# Reading an antibody interface on a Dietzia Holliday junction resolvase

The starting design is an antibody Fv whose heavy (VH) and light (VL) domains both contact the target, a Holliday junction resolvase from Dietzia. Every structure and binding effect here is a computer prediction, not a measurement.

Target sequence: MSRSKAKGTAMETLIVTALQEHLGPEICRRTTSGAKDRGDIHGLYIRGLRTVAEVKNTKATQLGTHWNEVEIERGNDDADVGILIHKRHGKGQALDQWVTLTVRELLTIITGERP

Starting design: VH: EVQLVESGGGLVQPGGSLRLSCSASGFTFSHFGMHWVRQVPGKGLVWISFTNEYGDHTAYADSVRGRFIISRDNAKNTLYLEMNNLRGEDTAVYYCARLLPDDNDWGQGTLVTVSS VL: DIQLTQSPDSLAVSLGERATINCKSSQSLKVKNSNRNFLNWYQQRPGQPPRLLIHWASTRASGVPDRFSGSGFGTDFTLTITSLQAEDVAIYYCQQYKEWPYTFGQGTKLEIK

Folding the sequences together gives this model.
């Protein structure tokens, strides 16, 4: 297993474990998606809205590139909301990591409808 | 309206096999994980199995692990339970369920009787 | 596996009065670093599938009347039904969703006295 793959897998496991500890065991990590990428975490809903989550553990911030991936995954999964969960330098705990989303996502979460 | 309709129950001999189906309508089936729960007539509820929305992560009660297989066909909006090597203690009403954190949907159940 | 034990196994209560049903878990159902608990309550009327009443131990599900309330923490939980009505005749189950396998209490039968 490459160091980069092991680091990414460890980050996904950290986040999934924390989500399971707070939300229950139906949340799971997706390890492969075949022809379509549908995000890294399954079983996540925000106020009943189906949510795709992409997890990134990279040294450099690449929000534009990573957000494009989230949008593709949201489309492939037919999800209401996409989120990017990514490394916050200097913080080791799952609950301290960044979550990035657009204003469109925020309004979708608040109102229940995607503008 | 959300509807879950189980079918495929019936009388089967010990050691036999049976496949239950659950037809879903009124919601986007492929967006949700699904469960099977059974109930021996006059007894309590017993959780059996779970599959996620993709069918690629599952969980089973120990009493059925290795004998029962949960699966789904999202193109047909259908959940399945393949039951093999059936035993008398498998006699129960089998419910198909969508167990959301703040709301549940359950079918009316289908009876499986395992008897000589 | 997490075992859930309900008490009493059955009870009879007069219309308009209060019913109390207890559920005890073999392990803590507490959410890590939280006051939430992984516990549901269900109602099952004769001939019907179960209906969710309470989730997270104390939060009423959508459409559930105010007379149903849940309380408790850790291993000890209570479902309270005030102003009992005829349609409340049912079997009530607690259920944990902290870990696989999900498990149910044995049920408590509620009847009108």
């Amino acid at each position: 297993m490459s160091r980069s793959k092991a680091k990414g897998t460890a980050m996904e496991t950290l986040i999934v474990t924390a989500l399971q500890e707070h939300l229950g065991p139906e949340i799971c990590r997706r390890t492969t998606s075949g022809a379509k990428d549908r995000g890294d975490i399954h079983g996540l809903y925000i106020r009943g809205l189906r949510t795709v989550a992409e997890v990134k553990n990279t040294k450099a911030t690449q929000l534009g590139t990573h957000w494009n991936e989230v949008e593709i995954e949201r489309g492939n999964d037919d999800a209401d909301v996409g989120i990017l969960i990514h490394k916050r330098h200097g913080k080791g705990q799952a609950l301290d990591q960044w979550v990035t989303l657009t204003v469109r996502e925020l309004l979708t979460i608040i109102t229940g409808e995607r503008p | 309206e959300v509807q879950l309709v189980e079918s495929g129950g019936g009388l089967v001999q010990p050691g036999g096999s049976l496949r239950l189906s659950c037809s879903a309508s009124g919601f986007t089936f492929s967006h949700f994980g699904m469960h099977w729960v059974r109930q021996v007539p006059g007894k309590g509820l017993v959780w059996i199995s779970f599959t996620n929305e993709y069918g690629d992560h599952t969980a089973y009660a120990d009493s059925v692990r290795g004998r029962f297989i949960i699966s789904r066909d999202n193109a047909k909006n259908t959940l399945y339970l393949e039951m093999n090597n059936l035993r008398g203690e498998d006699t129960a009403v089998y419910y198909c369920a969508r167990l959301l954190p703040d709301d549940n949907d359950w079918g009316q159940g289908t009876l499986v009787t395992v008897s000589s | 596996d997490i075992q859930l034990t309900q008490s009493p196994d059955s009870l009879a209560v007069s219309l308009g009065e209060r019913a109390t049903i207890n559920c005890k878990s073999s392990q803590s159902l507490k959410v890590k670093n939280s006051n939430r608990n992984f516990l549901n309550w269900y109602q099952q009327r004769p001939g019907q599938p179960p209906r969710l009443l309470i989730h997270w131990a104390s939060t009423r599900a959508s459409g559930v009347p105010d007379r149903f309330s849940g309380s408790g923490f850790g291993t000890d939980f209570t479902l309270t039904i005030t102003s009992l009505q005829a349609e409340d005749v049912a079997i009530y189950y607690c259920q944990q969703y902290k870990e696989w396998p999900y498990t149910f209490g044995q049920g408590t039968k509620l009847e009108i006295k």

Numbering is sequential along each chain. Binder residues are marked VH or VL, and unmarked residues belong to the target.

VL covers the helical stretch Glu21 to Leu23 and the loop after it, largely with aromatic side chains. Both domains meet Glu26 in that loop. CDR-H1 lies against Tyr45, Arg50 and Asp78, while CDR-H2 faces Arg30, Arg38, His42 and Arg50. Each variant is made from the running best and compared with it.

## VH His31→Asn

What happens when asparagine replaces this CDR-H1 histidine?

Result: Predicted binding is reduced. VH His31 packs against Arg50 and Asp78 and hydrogen-bonds to both the side chain and backbone of Asp78. Asparagine keeps contact with Tyr45 and Arg50 but loses Asp78, perhaps because it is too short. VH Glu53 also stops packing on Arg50.

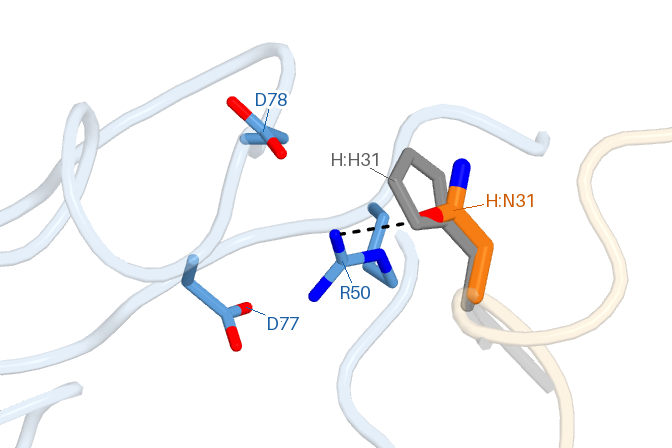
VH His31→Asn beside Arg50, Asp77 and Asp78, with the old side chain gray, the new one orange and target residues blue. Here and below, any dashes link polar atoms that lie close in one sampled model; the description keeps to bonds found in a majority of the models.

## VH Phe50→Lys

How does a positive charge fare at this CDR-H2 position near Glu26?

Result: The variant ranks lower. VH Phe50 packs against Glu26, whereas lysine hardly reaches it and forms no salt bridge. The hydrogen bond from VL Tyr102 to Glu26 also disappears. A flexible chain seems a poor substitute for the ring's flat surface.

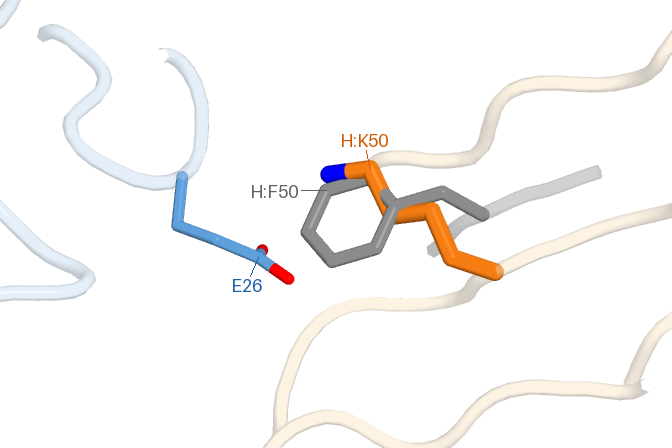
VH Phe50→Lys with target Glu26.

## VL Trp56→Tyr

What does a smaller aromatic do in CDR-L2?

Result: The substitution is predicted to be harmful. VL Trp56 rests on Leu23, but tyrosine only grazes Leu23 and His22. Although VL Phe38 gains contact with Glu21, the larger indole probably covers the hydrophobic leucine better.

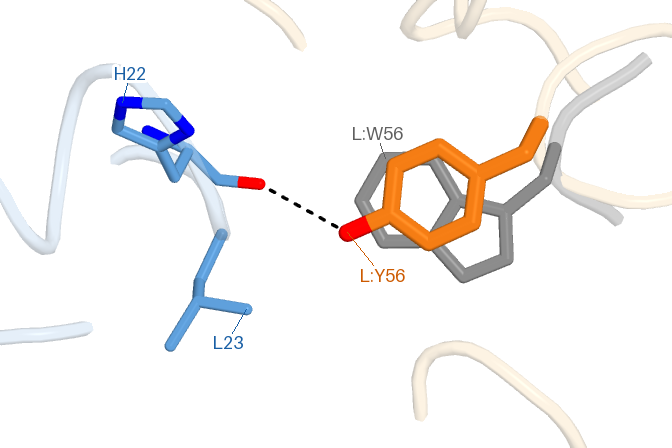
VL Trp56→Tyr with target His22 and Leu23.

## VH Leu99→Arg

What follows from placing arginine in CDR-H3?

Result: Predicted binding is improved, and this becomes the running best. Leucine scarcely contacts Glu26, while arginine forms a salt bridge with it, plausibly supplying both reach and complementary charge. VL Tyr102 now packs on Glu26 and VH Glu53 hydrogen-bonds to the Gly43 backbone, though VH His31 loses its contacts with the Asp78 side chain.

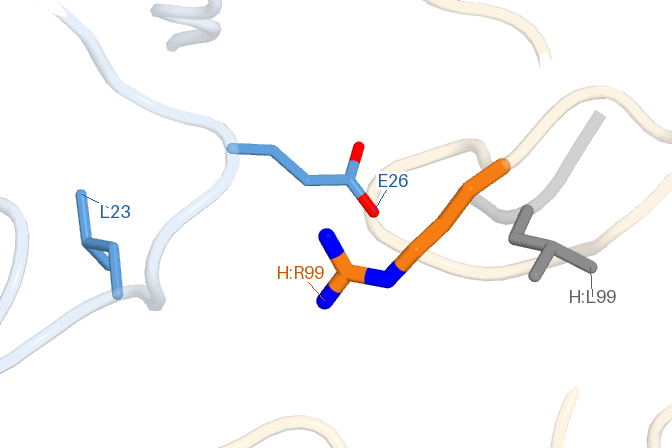
VH Leu99→Arg with target Leu23 and Glu26.

## VH Asp56→Leu

What if this CDR-H2 acid becomes hydrophobic?

Result: Predicted binding is essentially unchanged, so aspartate stays. In the running best, VH Asp56 only brushes Thr31 and His42, and leucine is similarly loose beside Thr31 and Thr32. VH Asn52 gains a hydrogen bond to His42. In this pose there appears to be little to lose at VH position 56.

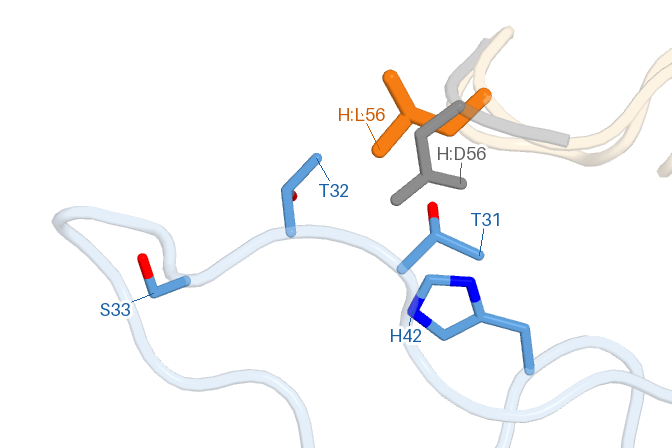
VH Asp56→Leu with target Thr31, Thr32, Ser33 and His42.

## VL Tyr102→Phe

What is the effect of removing this CDR-L3 hydroxyl?

Result: The substitution is predicted to be harmless but offers no gain, and tyrosine is kept. Phenylalanine gives up the hydrogen bond to Glu26 while still packing on Pro25 and Glu26, and VH Arg99 adds packing on Glu26. The hydroxyl looks dispensable here.

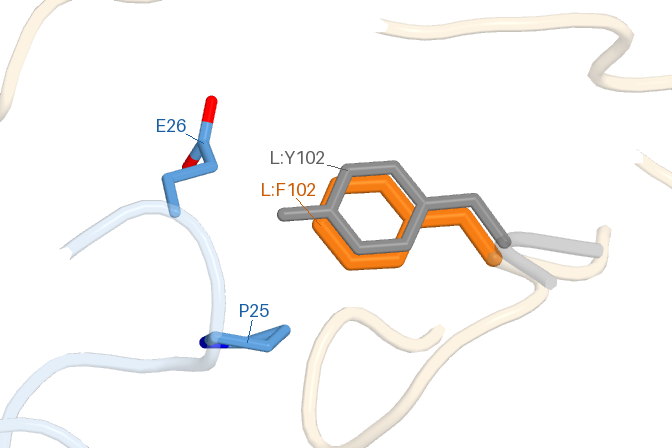
VL Tyr102→Phe with target Pro25 and Glu26.

## VL Phe38→Tyr

What is the effect of adding a hydroxyl to this CDR-L1 ring?

Result: Predicted affinity is much lower. VL Phe38 lies against His22, Leu23 and Gly24 at the end of the helix. Tyrosine hydrogen-bonds to the backbones of Gln20 and Glu21, but of the original packing it keeps only Gly24. Accommodating the hydroxyl may pull the ring out of a snug fit, a cost the new bonds do not repay.

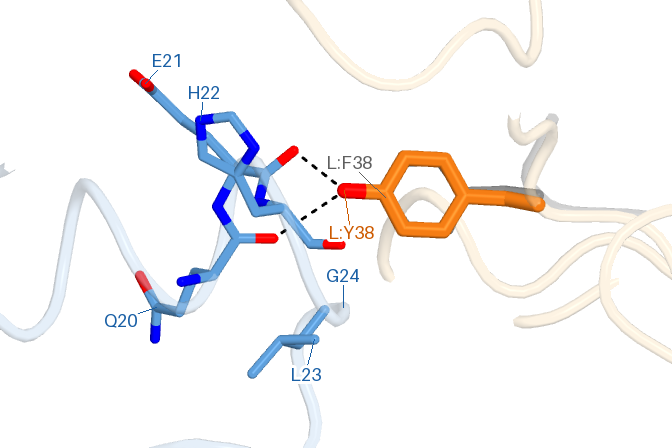
VL Phe38→Tyr with the target stretch from Gln20 to Gly24.

## VH Phe50→Leu

How does a branched hydrophobic side chain compare with the ring?

Result: This is a large predicted loss. Leucine makes no stable contact with the target, so the packing on Glu26 goes. VH His57 also leaves Cys28 and VH Glu53 loses its bond to Gly43, although VH His31 regains the Asp78 side chain. Together with the lysine variant, this suggests the position needs the ring's size and shape.

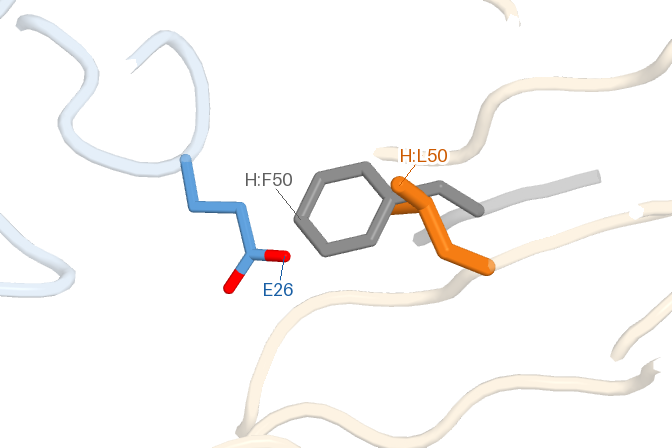
VH Phe50→Leu with target Glu26.

## VL Tyr102→Asn

What happens with a small polar residue here?

Result: The variant ranks lower. Tyrosine packs on Pro25 and Glu26 and hydrogen-bonds to the latter, while asparagine holds no lasting contact. VH Glu53 again loses Gly43 as VH His31 regains the Asp78 side chain. Since phenylalanine is tolerated, the ring is probably what counts.

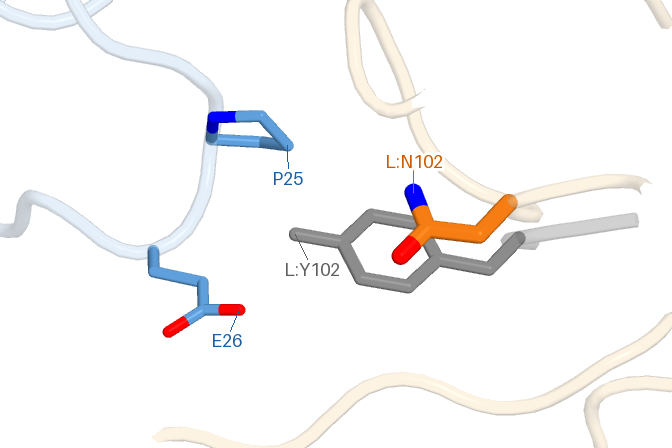
VL Tyr102→Asn with target Pro25 and Glu26.

## VH His31→Met

How does a flexible, nonpolar side chain do in CDR-H1?

Result: Predicted affinity is lower. Methionine preserves the main-chain hydrogen bonds to Tyr45 and Arg50 and packs on Arg50 and Asp78. It lacks the bonds that histidine makes to the Asp77 and Asp78 backbones in the running best. Both replacements here lose hydrogen bonding to this acidic patch, which may explain their shared outcome.

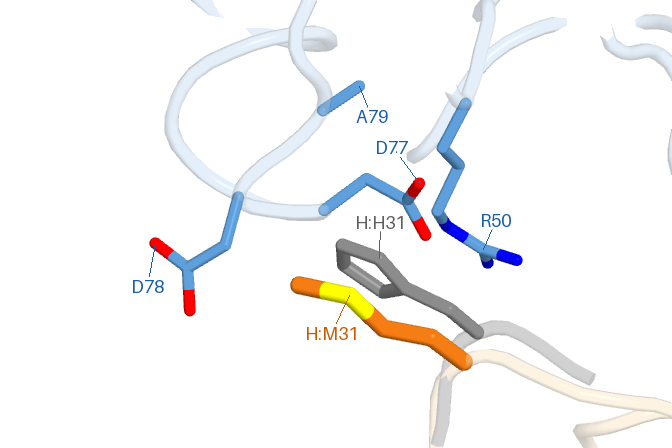
VH His31→Met with target Arg50, Asp77, Asp78 and Ala79.

## VH Tyr54→Asp

What comes of trading this CDR-H2 aromatic for an acid?

Result: The substitution is predicted to be helpful and joins VH Arg99 in the running best. Tyrosine packs on Arg38 and His42 and hydrogen-bonds to Arg50 and Asp77. Aspartate drops those bonds but keeps His42 and forms salt bridges with Arg30 and Arg38. VH Asn52 and VH Glu53 also gain contacts with His42. Negative charge appears to suit this arginine-rich surface.

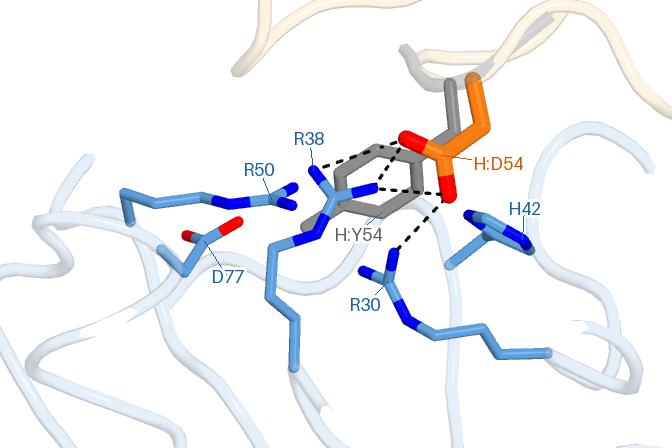
VH Tyr54→Asp with target Arg30, Arg38, His42, Arg50 and Asp77.

## VH Pro101→Thr

What does replacing the CDR-H3 proline do?

Result: Predicted binding stays about the same, and proline is retained. Proline packs on Tyr45, whereas threonine packs on Glu26. VH Arg99 trades its Glu26 salt bridge for packing on Tyr45, and the VH Leu100 backbone hydrogen-bonds to Glu26. The loop seems to swap partners with little net effect.

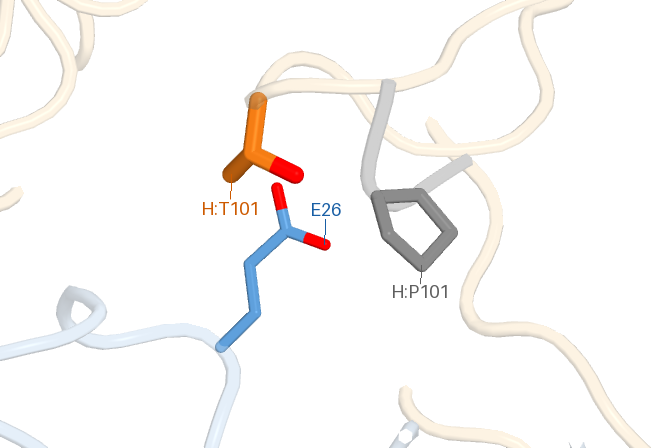
VH Pro101→Thr with target Glu26, the old binder overlaid on the new pose.

## VH Asn52→Thr

How does threonine fare at this CDR-H2 position facing His42?

Result: This is a predicted gain, carried forward in the running best. Both side chains pack on His42, so the direct contact does not explain it. Nearby, VH Glu53 gains a salt bridge with Arg30, and VH Asp56 hydrogen-bonds to His42 and the Thr31 backbone. In exchange, VH Asp54 loses Arg38 and His42, and VH Glu53 loses Gly43. The branched threonine may settle the loop so that its acids are better placed overall.

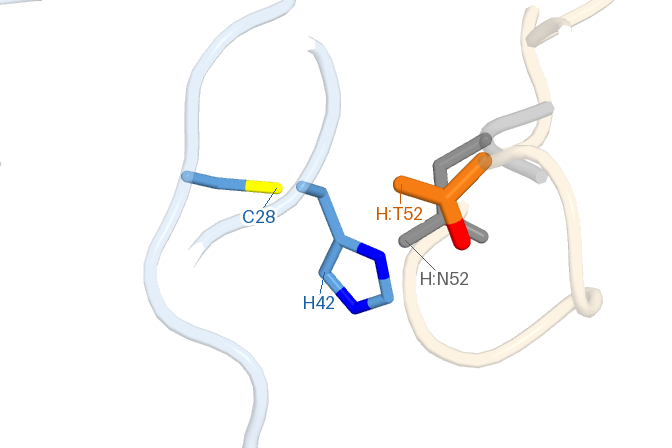
VH Asn52→Thr with target Cys28 and His42.

## VL Tyr97→Trp

What does a larger ring do at this CDR-L3 position?

Result: The variant ranks about level with the running best and is not adopted. Tyrosine only skims Gly24 and Pro25. Tryptophan packs on Gly24, but VL Trp56 loses its contact with Leu23, so the two effects may cancel.

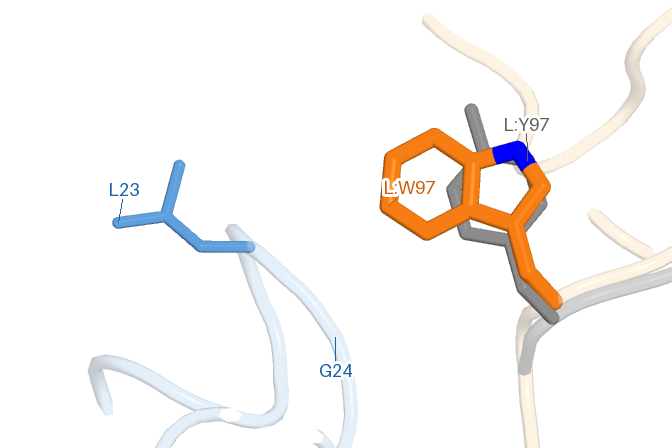
VL Tyr97→Trp with target Leu23 and Gly24.

## The overall best design

The best design carries VH Asn52→Thr + VH Tyr54→Asp + VH Leu99→Arg. Its predicted binding is greatly improved over the start, and its interface is modelled with confidence.

Final design: VH: EVQLVESGGGLVQPGGSLRLSCSASGFTFSHFGMHWVRQVPGKGLVWISFTTEDGDHTAYADSVRGRFIISRDNAKNTLYLEMNNLRGEDTAVYYCARRLPDDNDWGQGTLVTVSS VL: DIQLTQSPDSLAVSLGERATINCKSSQSLKVKNSNRNFLNWYQQRPGQPPRLLIHWASTRASGVPDRFSGSGFGTDFTLTITSLQAEDVAIYYCQQYKEWPYTFGQGTKLEIK

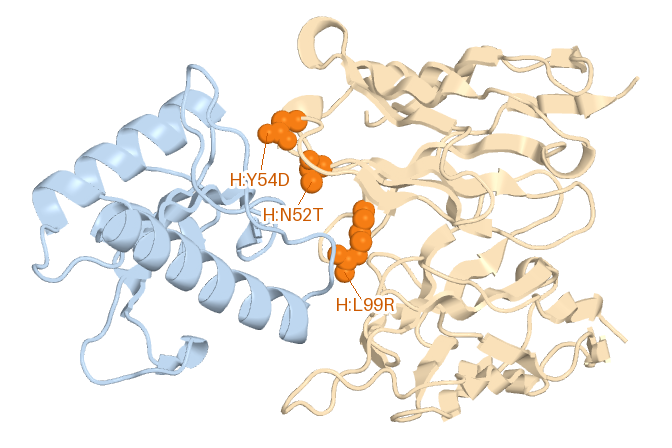
The whole final complex, with the target pale blue, the binder pale orange and side chains that differ from the start as orange spheres.

## What this target wants from a binder

From His22 to Glu26, the predictions favor well-fitted aromatic rings: phenylalanine at VL 38 and VH 50, tryptophan at VL 56, and tyrosine or phenylalanine at VL 102. They also favor arginine at VH 99 beside Glu26, although in the final model it packs there without the salt bridge.

Around Arg30, His42 and Arg50, they favor an acidic CDR-H2, with VH Thr52 alongside VH Glu53, VH Asp54 and VH Asp56. VH Asp56 is replaceable in an earlier pose, but is not retested after it gains its hydrogen bonds. Histidine is preferred at VH 31, where it hydrogen-bonds to the Asp77 and Asp78 backbones.

The changes to avoid are those that shrink or remove the closely packed rings from His22 to Glu26, add a hydroxyl at VL 38, or give up the hydrogen bonds of VH His31. Neither a new hydrogen bond nor a nearby opposite charge ensures a predicted gain when packing is lost in exchange.